Client: The target is a BTB domain-containing protein from the wheat pathogen Zymoseptoria tritici, possibly just one domain of it. The binder is an 86-residue minibinder, mostly helical.
Target sequence: MLGPNFLEGQEQDDHDSKQVMLPDDKPVAMEMMCNIIQHRNGNLPPRPTAMEIYDLAIAADKYDCVMATSLAARAWMQLDSVSNAHDLGLFMLAAYIYAFPEIFFQVTARLVLSYNGSYQTLDNIPGFMEHFGWEVMLCLEEKRSLHAPMVVTGQLNR
Starting binder: MTIEELKGYRKYLKEELQEMFEKEKNNKDSKELKKLAKEAIKELDKVEKLFDELDEDIDEDDIEEIKEKAETILGKALMAYIKINN

Predicted starting complex, target first:
């Protein structure tokens, strides 16, 4: 995919404590991750966006800091603060990475029961198809379709 | 989610995991996937027992506690299902 990654090797030799940042890393996510690990709570944002929480999850997974950032991430994932499919999809992926099963279930249930728009916006989330695949997407559509037919006919039964 | 919706979700997910296990039953290269599916099915059976504890006299706080336990177990089983399909 990318060419050789020799650039990062040259930046590490100054001292042992310096953390190397790669070209694909998101600076805000790396800063949040480092502040959490260094217990610098005053430097943490009080209400990160769903995208910032997602970017943190990606960075934490990449650098093996999922456990170290887990309590902050859980505290920030307030489902009351998100309502659109894009932000729900960001929380779905972040909860999957962090292994927060209750949050993960609640987000998927919200997408099935409460969201009536197109799930196409989920395809725009980086990594969504890599982690979940077409089978999960079809499962969400199938469960939503089971709820929709009752509105059309007015009959029905269950 | 209501209790009836949670029951339907448990049944659906268990059926999917059982079908995946049967498709891989004789495949020796899928030993870890089959173990994960069997463990997820076992957890989903625990959810059914939680729902069997409900009766007319149970109060609303206890109902919410059972729903939270069920949602956590369902989330674990769903995450296992996704790992099997990756």
């Amino acid at each position: 995919m990318l060419g050789p990654n020799f650039l990062e090797g040259q930046e590490q030799d100054d001292h042992d404590s310096k953390q190397v940042m790669l070209p694909d890393d998101k600076p805000v996510a790396m800063e949040m991750m480092c502040n959490i690990i260094q217990h610098r709570n005053g430097n943490l944002p009080p209400r990160p966006t769903a995208m910032e929480i997602y970017d943190l999850a990606i960075a934490a997974d990449k650098y093996d800091c999922v456990m170290a950032t887990s309590l902050a991430a859980r505290a920030w994932m307030q489902l009351d603060s998100v309502s659109n499919a894009h932000d729900l999809g960001l929380f779905m992926l972040a909860a999957y990475i962090y292994a927060f099963p209750e949050i993960f279930f609640q987000v998927t249930a919200r997408l099935v029961l409460s969201y009536n728009g197109s799930y196409q916006t989920l395809d725009n989330i980086p990594g969504f198809m890599e982690h979940f695949g077409w089978e999960v997407m079809l499962c969400l559509e199938e469960k939503r379709s089971l709820h929709a037919p009752m509105v059309v006919t007015g009959q029905l039964n269950r | 989610m209501t209790i009836e919706e949670l029951k339907g979700y448990r049944k659906y997910l268990k059926e999917e995991l059982q079908e995946m296990f049967e498709k891989e039953k004789n495949n020796k290269d899928s030993k870890e996937l089959k173990k994960l599916a069997k463990e997820a099915i076992k957890e989903l059976d625990k959810v059914e027992k939680l729902f069997d504890e409900l009766d007319e006299d149970i109060d609303e706080d206890d109902i919410e506690e059972i729903k939270e336990k069920a949602e956590t177990i369902l989330g674990k089983a769903l995450m296992a299902y996704i790992k099997i399909n990756n």
Where does the binder sit?

Consultant: On a largely greasy surface made of target helices and a short loop. Target Y96, F104, F105, F132 and V136 supply much of it, with A99, F100 and P101 along one edge. Charged and polar residues, including E102, Q106, E135 and K143, lie among them. The binder covers this with helix 1, through L6, Y9 and Y12, and helix 3, through E71, L74, L78, M79, Y81 and I82. Complexes and binding outcomes alike are computed from models, not measured.

Client: First trial: Y12F+Y81F, two tyrosines losing their hydroxyls, one on helix 1 and one on helix 3. Rate Y12F+Y81F as positive, negative, or null for affinity.

Consultant: Positive, most likely, so both replacements enter the working design. Y12 touches target C139 and K143, and F12 keeps only K143. Y81 hydrogen-bonds to target E135, whereas F81 leaves E135 and rests on C139. Perhaps a greasier ring suits this patch better than a hydroxyl that needs a polar partner, but the pair isn't separated here.

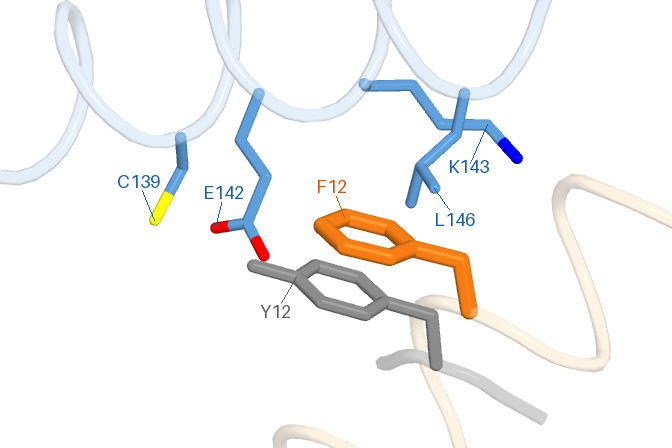
Close-up of Y12F with target C139, E142, K143 and L146; the old side chain is gray, the new one orange and the target's residues blue. Each close-up shows one of several predicted models, with close polar atoms joined by dashes; the text follows the consensus of the predictions, so the two can differ.

Client: Next, L74V shortens a helix 3 leucine that faces target F105. I'd be much obliged if you could tell me whether L74V improves the affinity of this binder for the target.

Consultant: No, affinity is predicted to drop, and L74 stays. V74 still meets F105, but it is smaller and probably fills the space beside that ring less well. Nearby, M1 loses target A109, and L78 trades T108 for F105.

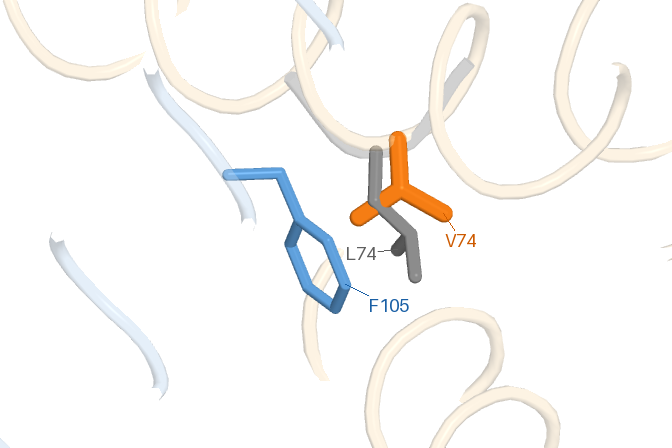
Close-up of L74V beside target F105.

Client: Now I82L, near the end of helix 3, where I82 touches target Y96, F104, F132 and V136. Is the I82L variant predicted to be the better binder here?

Consultant: No, predicted worse, so I82 remains. L82 keeps F104, F132 and V136 but loses Y96. The two side chains are equally greasy and equal in size, so the likely issue is shape: isoleucine branches right next to the backbone, leucine further out.

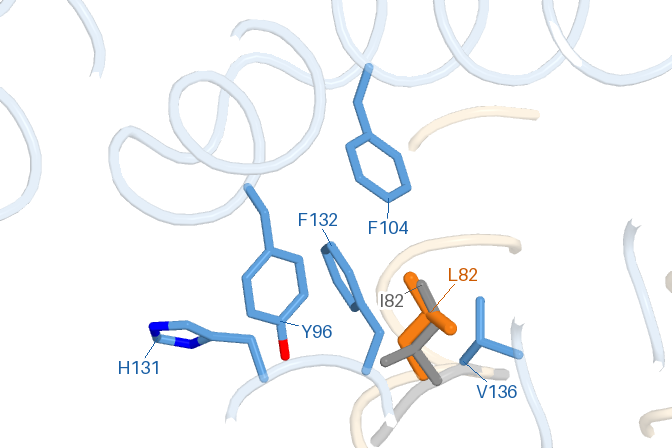
Close-up of I82L with target Y96, F104, H131, F132 and V136.

Client: Then I73L+K76L, both on helix 3. I73 has no steady contact with the target; K76 lies against target P101. Up, down, or flat: binding after I73L+K76L?

Consultant: Up, by prediction, and both join the working design. L73 still contacts nothing on the target, and L76 holds the same place against P101. A plausible reason is that leucine gives the proline a wholly greasy partner, without lysine's charge. Binder N85 also gains target V136. The two replacements come together, so their shares are unknown.

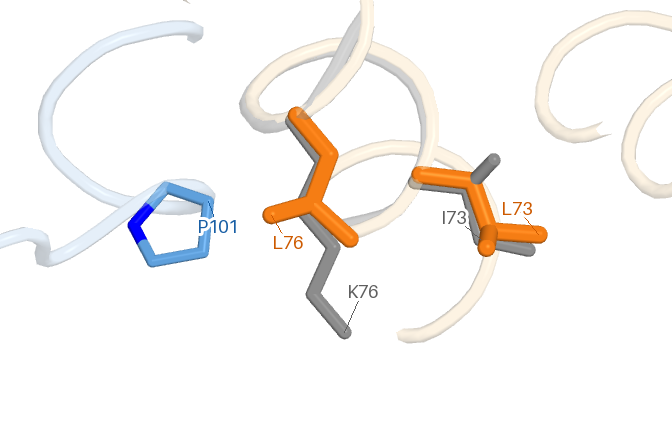
Close-up of K76L and I73L with target P101.

Client: Y9L+L74F swaps an aromatic for an aliphatic on helix 1 and does the reverse on helix 3. In the working design Y9 touches target F105 and A109, and L74 touches F105. Rate Y9L+L74F as positive, negative, or null for affinity.

Consultant: Negative, most likely, and by a large margin; neither is kept. L9 holds F105 but gives up A109, while F74 still reaches F105. N85 also loses V136. Possibly the flat ring at 9 is missed, or the bulkier one at 74 crowds its neighbors; the pair can't say which.

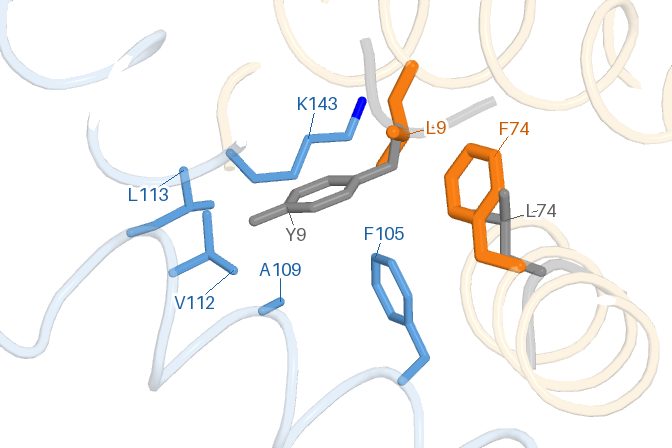
Close-up of Y9L and L74F with target F105, A109, V112, L113 and K143.

Client: Y9F, alone this time, keeps the ring and removes the hydroxyl. I'd be much obliged if you could tell me whether Y9F improves the affinity of this binder for the target.

Consultant: Yes, affinity is predicted to improve, and F9 is carried forward. It keeps target F105 and A109 and adds V112 and L113; binder E5 also picks up L113. Being a single replacement, this one earns its credit: a ring without a polar group seems to suit these greasy neighbors.

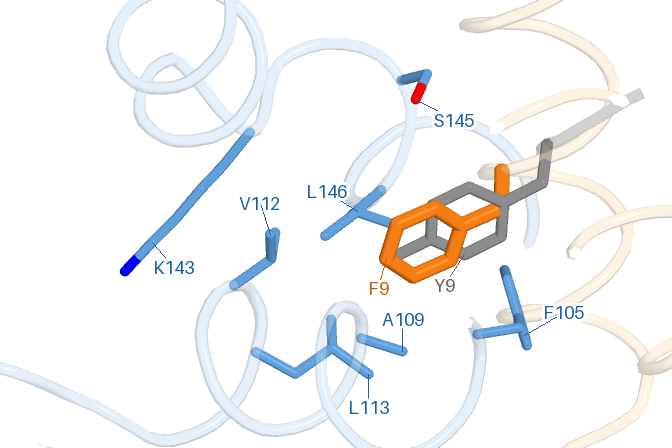
Close-up of Y9F with target F105, A109, V112, L113, K143, S145 and L146.

Client: A40G+F81Y+I82V comes next. A40 is on helix 2, away from the target; F81Y restores the original tyrosine; I82V trims one carbon. Is the A40G+F81Y+I82V variant predicted to be the better binder here?

Consultant: No, predicted comparable, so the working design stands. Y81 keeps target C139 but loses V136, while V82 retains all four of I82's contacts: Y96, F104, F132 and V136. N85 loses V136 as well. Valine, like isoleucine, branches beside the backbone, which may be why it fits where leucine did not.

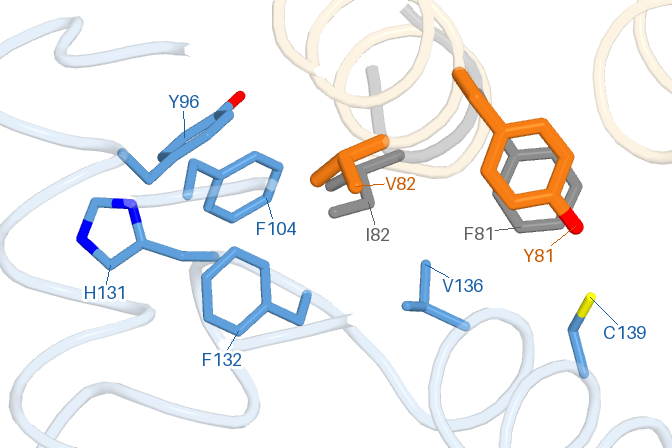
Close-up of I82V and F81Y with target Y96, F104, H131, F132, V136 and C139.

Client: And F81Y+I82V without the helix 2 change: up, down, or flat: binding after F81Y+I82V?

Consultant: Flat, by prediction, and again not adopted. The contacts at 81 and 82 change just as before. M79 gains target F100 and N86 gains H131, but E16 now sits near E142, a like charge. The contacts don't show what balances what.

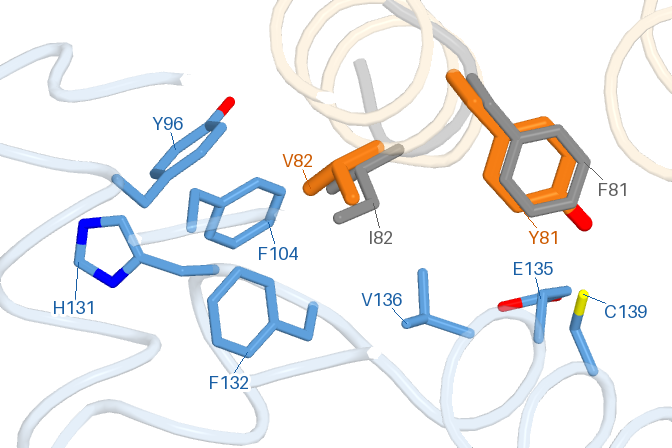
Close-up of I82V and F81Y with target Y96, F104, H131, F132, E135, V136 and C139.

Client: F9R+E71D puts a positive charge at 9 on helix 1 and shortens the acid at 71 on helix 3. E71 touches target F105 and hydrogen-bonds to Q106. Rate F9R+E71D as positive, negative, or null for affinity.

Consultant: Negative, most likely, and severely so; the working design is unchanged. The model can't place this variant reliably, so its new contacts can't be read. Arginine's charge probably sits badly where F9 met F105, A109, V112 and L113, though the shortened acid could share the blame.

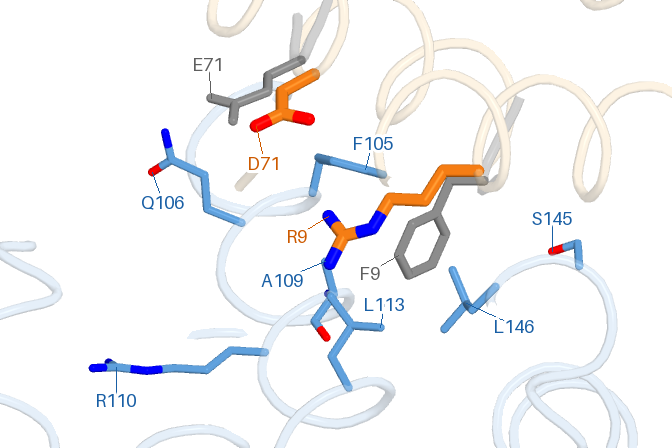
Close-up of F9R and E71D, with the variant laid onto the earlier design's pose, near target F105, Q106, A109, R110, L113, S145 and L146.

Client: S30G+E65K+I82V: S30 is in a loop and E65 on helix 3, neither touching the target, and I82V returns. I'd be much obliged if you could tell me whether S30G+E65K+I82V improves the affinity of this binder for the target.

Consultant: Yes, affinity is predicted to improve, and all three go into the working design. V82 again keeps Y96, F104, F132 and V136. M79 gains target F100 and N85 gains E135, though E16 comes near the like-charged E142. G30 and K65 still touch nothing on the target, and the contacts don't reveal which replacement helps.

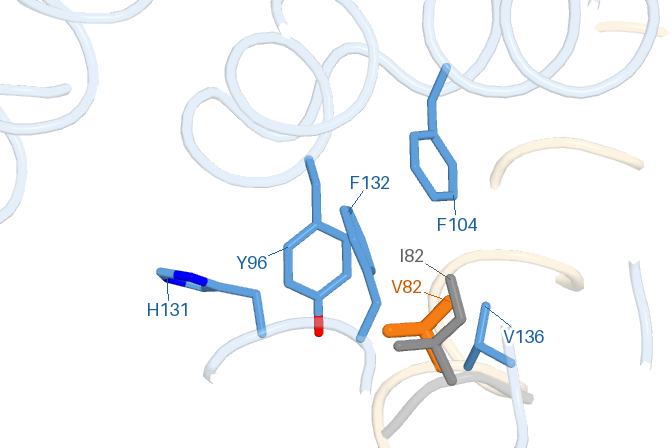
Close-up of I82V with target Y96, F104, H131, F132 and V136.

Client: E71R reverses the charge at 71. E71 lies near target E102, a like charge, so arginine looks tempting. Is the E71R variant predicted to be the better binder here?

Consultant: No, predicted far worse, and E71 stays. The binder shifts on the target, and R71 ends with no steady contact there. Gone are the packing on F105 and the hydrogen bond to Q106, which probably matter more than relieving the repulsion from E102. F81 loses V136 too.

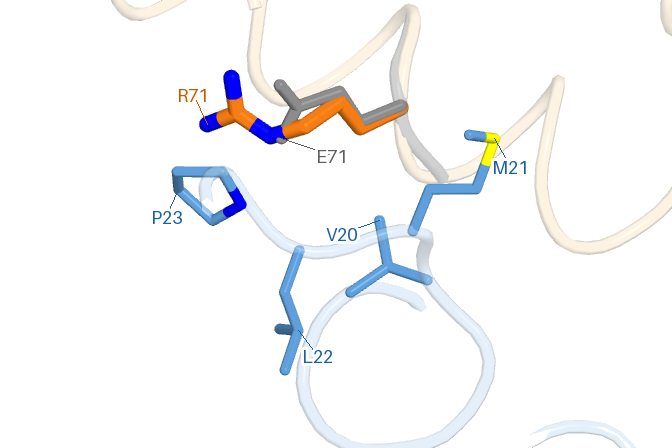
Close-up of E71R, with the old binder laid onto the new pose, near target V20, M21, L22 and P23.

Client: E43Y+D61E changes helix 2 and helix 3 at two positions that don't touch the target. Up, down, or flat: binding after E43Y+D61E?

Consultant: Flat, by prediction, so neither is adopted. Y43 and E61 make no steady contact either, and the interface gives no reason to expect a change.

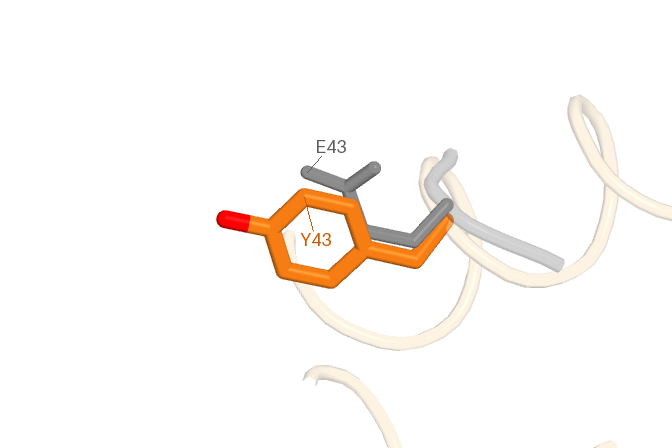
Close-up of E43Y, with no target residue near enough to be drawn.

Client: T72I+M79N, both on helix 3. T72 touches target P101; M79 reaches Y96, A99, F100, P101 and F104. Rate T72I+M79N as positive, negative, or null for affinity.

Consultant: Negative, most likely, and heavily; the working design holds. No dependable placement comes out of the model. Asparagine is polar and shorter than methionine, so it is probably a poor substitute among those greasy residues, but T72I isn't tested separately.

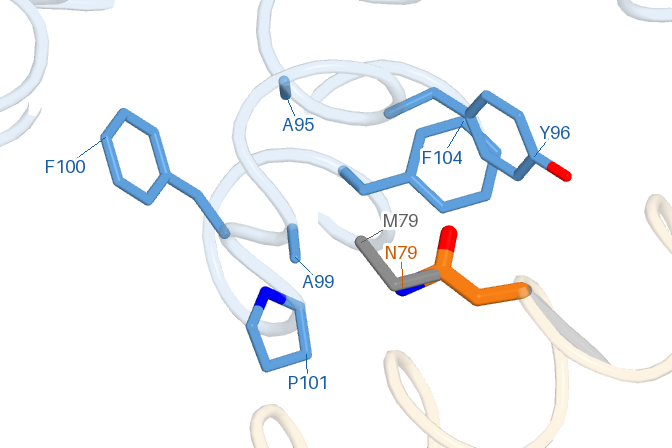
Close-up of M79N, with the variant laid onto the earlier design's pose, near target A95, Y96, A99, F100, P101 and F104.

Client: E68L+V82L+N85S, all on helix 3. E68 is only marginally near target E102, V82 has its four contacts, and N85 touches E135 and V136. I'd be much obliged if you could tell me whether E68L+V82L+N85S improves the affinity of this binder for the target.

Consultant: No, affinity is predicted to drop, and none is kept. L68 now rests against E102, but L82 loses Y96 and F132, and S85 touches nothing on the target. Serine is probably too short to stand in for asparagine. How the loss divides among the three is unclear.

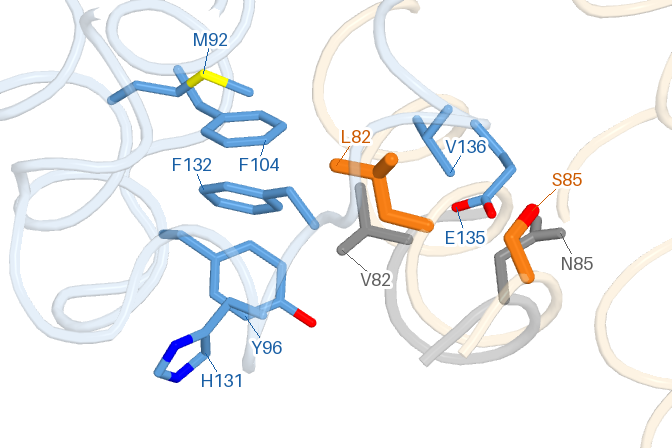
Close-up of V82L and N85S with target M92, Y96, F104, H131, F132, E135 and V136.

Client: L78M+V82L, on helix 3 again; L78 touches target F104, F105 and T108. Is the L78M+V82L variant predicted to be the better binder here?

Consultant: No, predicted far worse, so L78 and V82 stay. M78 keeps all three of L78's contacts. L82 loses Y96, as leucine did in both earlier attempts, and F81 loses V136. Leucine's shape at 82 is a likely contributor, but the contacts don't account for so large a fall.

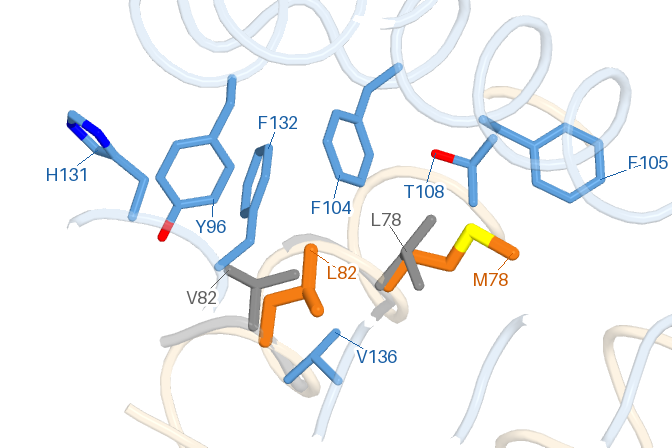
Close-up of V82L and L78M with target Y96, F104, F105, T108, H131, F132 and V136.

Client: M79V, alone, leaves 79 greasy but shorter. Up, down, or flat: binding after M79V?

Consultant: Down, by prediction, and far down; M79 remains. V79 keeps target Y96 and F104 but loses A99, F100 and P101. Valine is probably too short to reach that loop. F81 also loses V136.

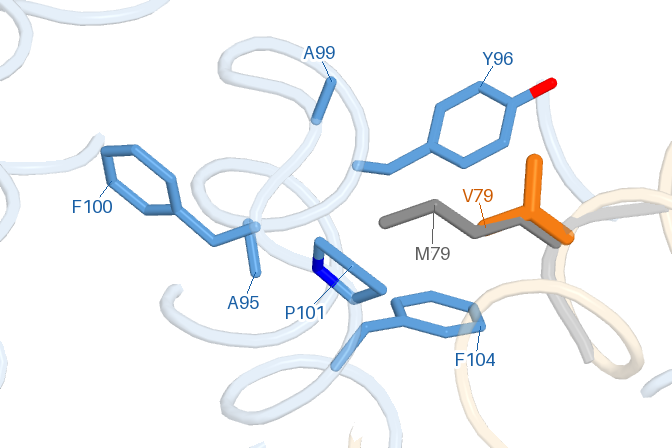
Close-up of M79V with target A95, Y96, A99, F100, P101 and F104.

Client: E71Q+L78I: the first removes the charge at 71, and the second moves the branch of the side chain at 78. Rate E71Q+L78I as positive, negative, or null for affinity.

Consultant: Negative, most likely, and the working design stays put. Q71 keeps F105 and the hydrogen bond to Q106 and sheds the like charge near E102. I78 keeps F104 and F105 but loses T108, perhaps because its branch sits closer to the backbone. Whether that or the lost acid costs more is open.

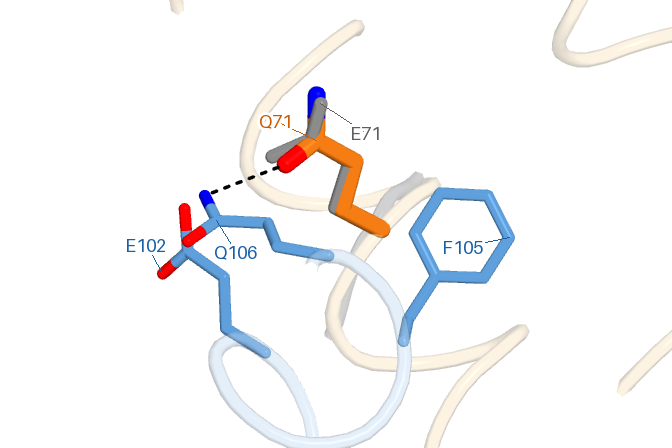
Close-up of E71Q with target E102, F105 and Q106.

Client: Which design stands at the end?

Consultant: The one holding Y12F, Y81F, I73L, K76L, Y9F, S30G, E65K and I82V, predicted to bind far better than the start.
Final binder: MTIEELKGFRKFLKEELQEMFEKEKNNKDGKELKKLAKEAIKELDKVEKLFDELDEDIDEDDIEKIKEKAETLLGLALMAFVKINN

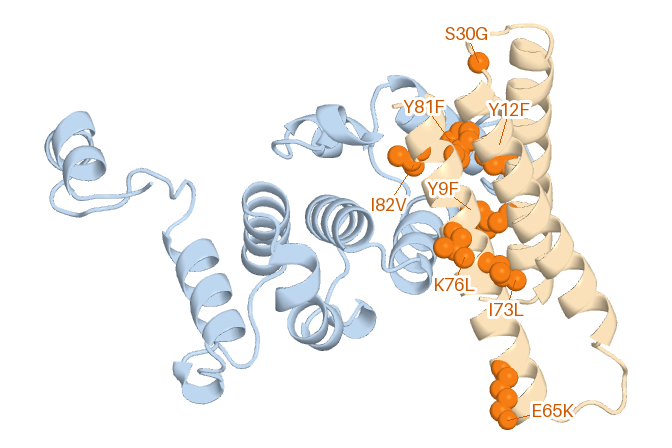
The whole final complex, target pale blue and binder pale orange, with the side chains that differ from the start as orange spheres.

Client: So what does this target want from a binder?

Consultant: The predictions favor a greasy helix 3 with one well-placed acid, braced by aromatics on helix 1. At 9, phenylalanine is favored over tyrosine against target F105, A109, V112 and L113; leucine and arginine appear only in losing pairs. At 79, keep a long, flexible methionine to reach Y96, F104 and the A99–P101 loop. At 82, prefer a side chain branched beside the backbone: leucine fares worse alone and in both combinations, while valine holds every contact. Leucine is favored over valine at 74, and probably suits 78 and 76, though those were only tested in company. Keep E71 for F105 and Q106: arginine fails alone, and glutamine and aspartate are only doubtful, since each came with another replacement. Phenylalanine at 12 and 81 arrived in a winning pair, but tyrosine at 81 looks tolerable alongside valine at 82. Above all, avoid placing charge or shortened side chains where the target offers rings and proline.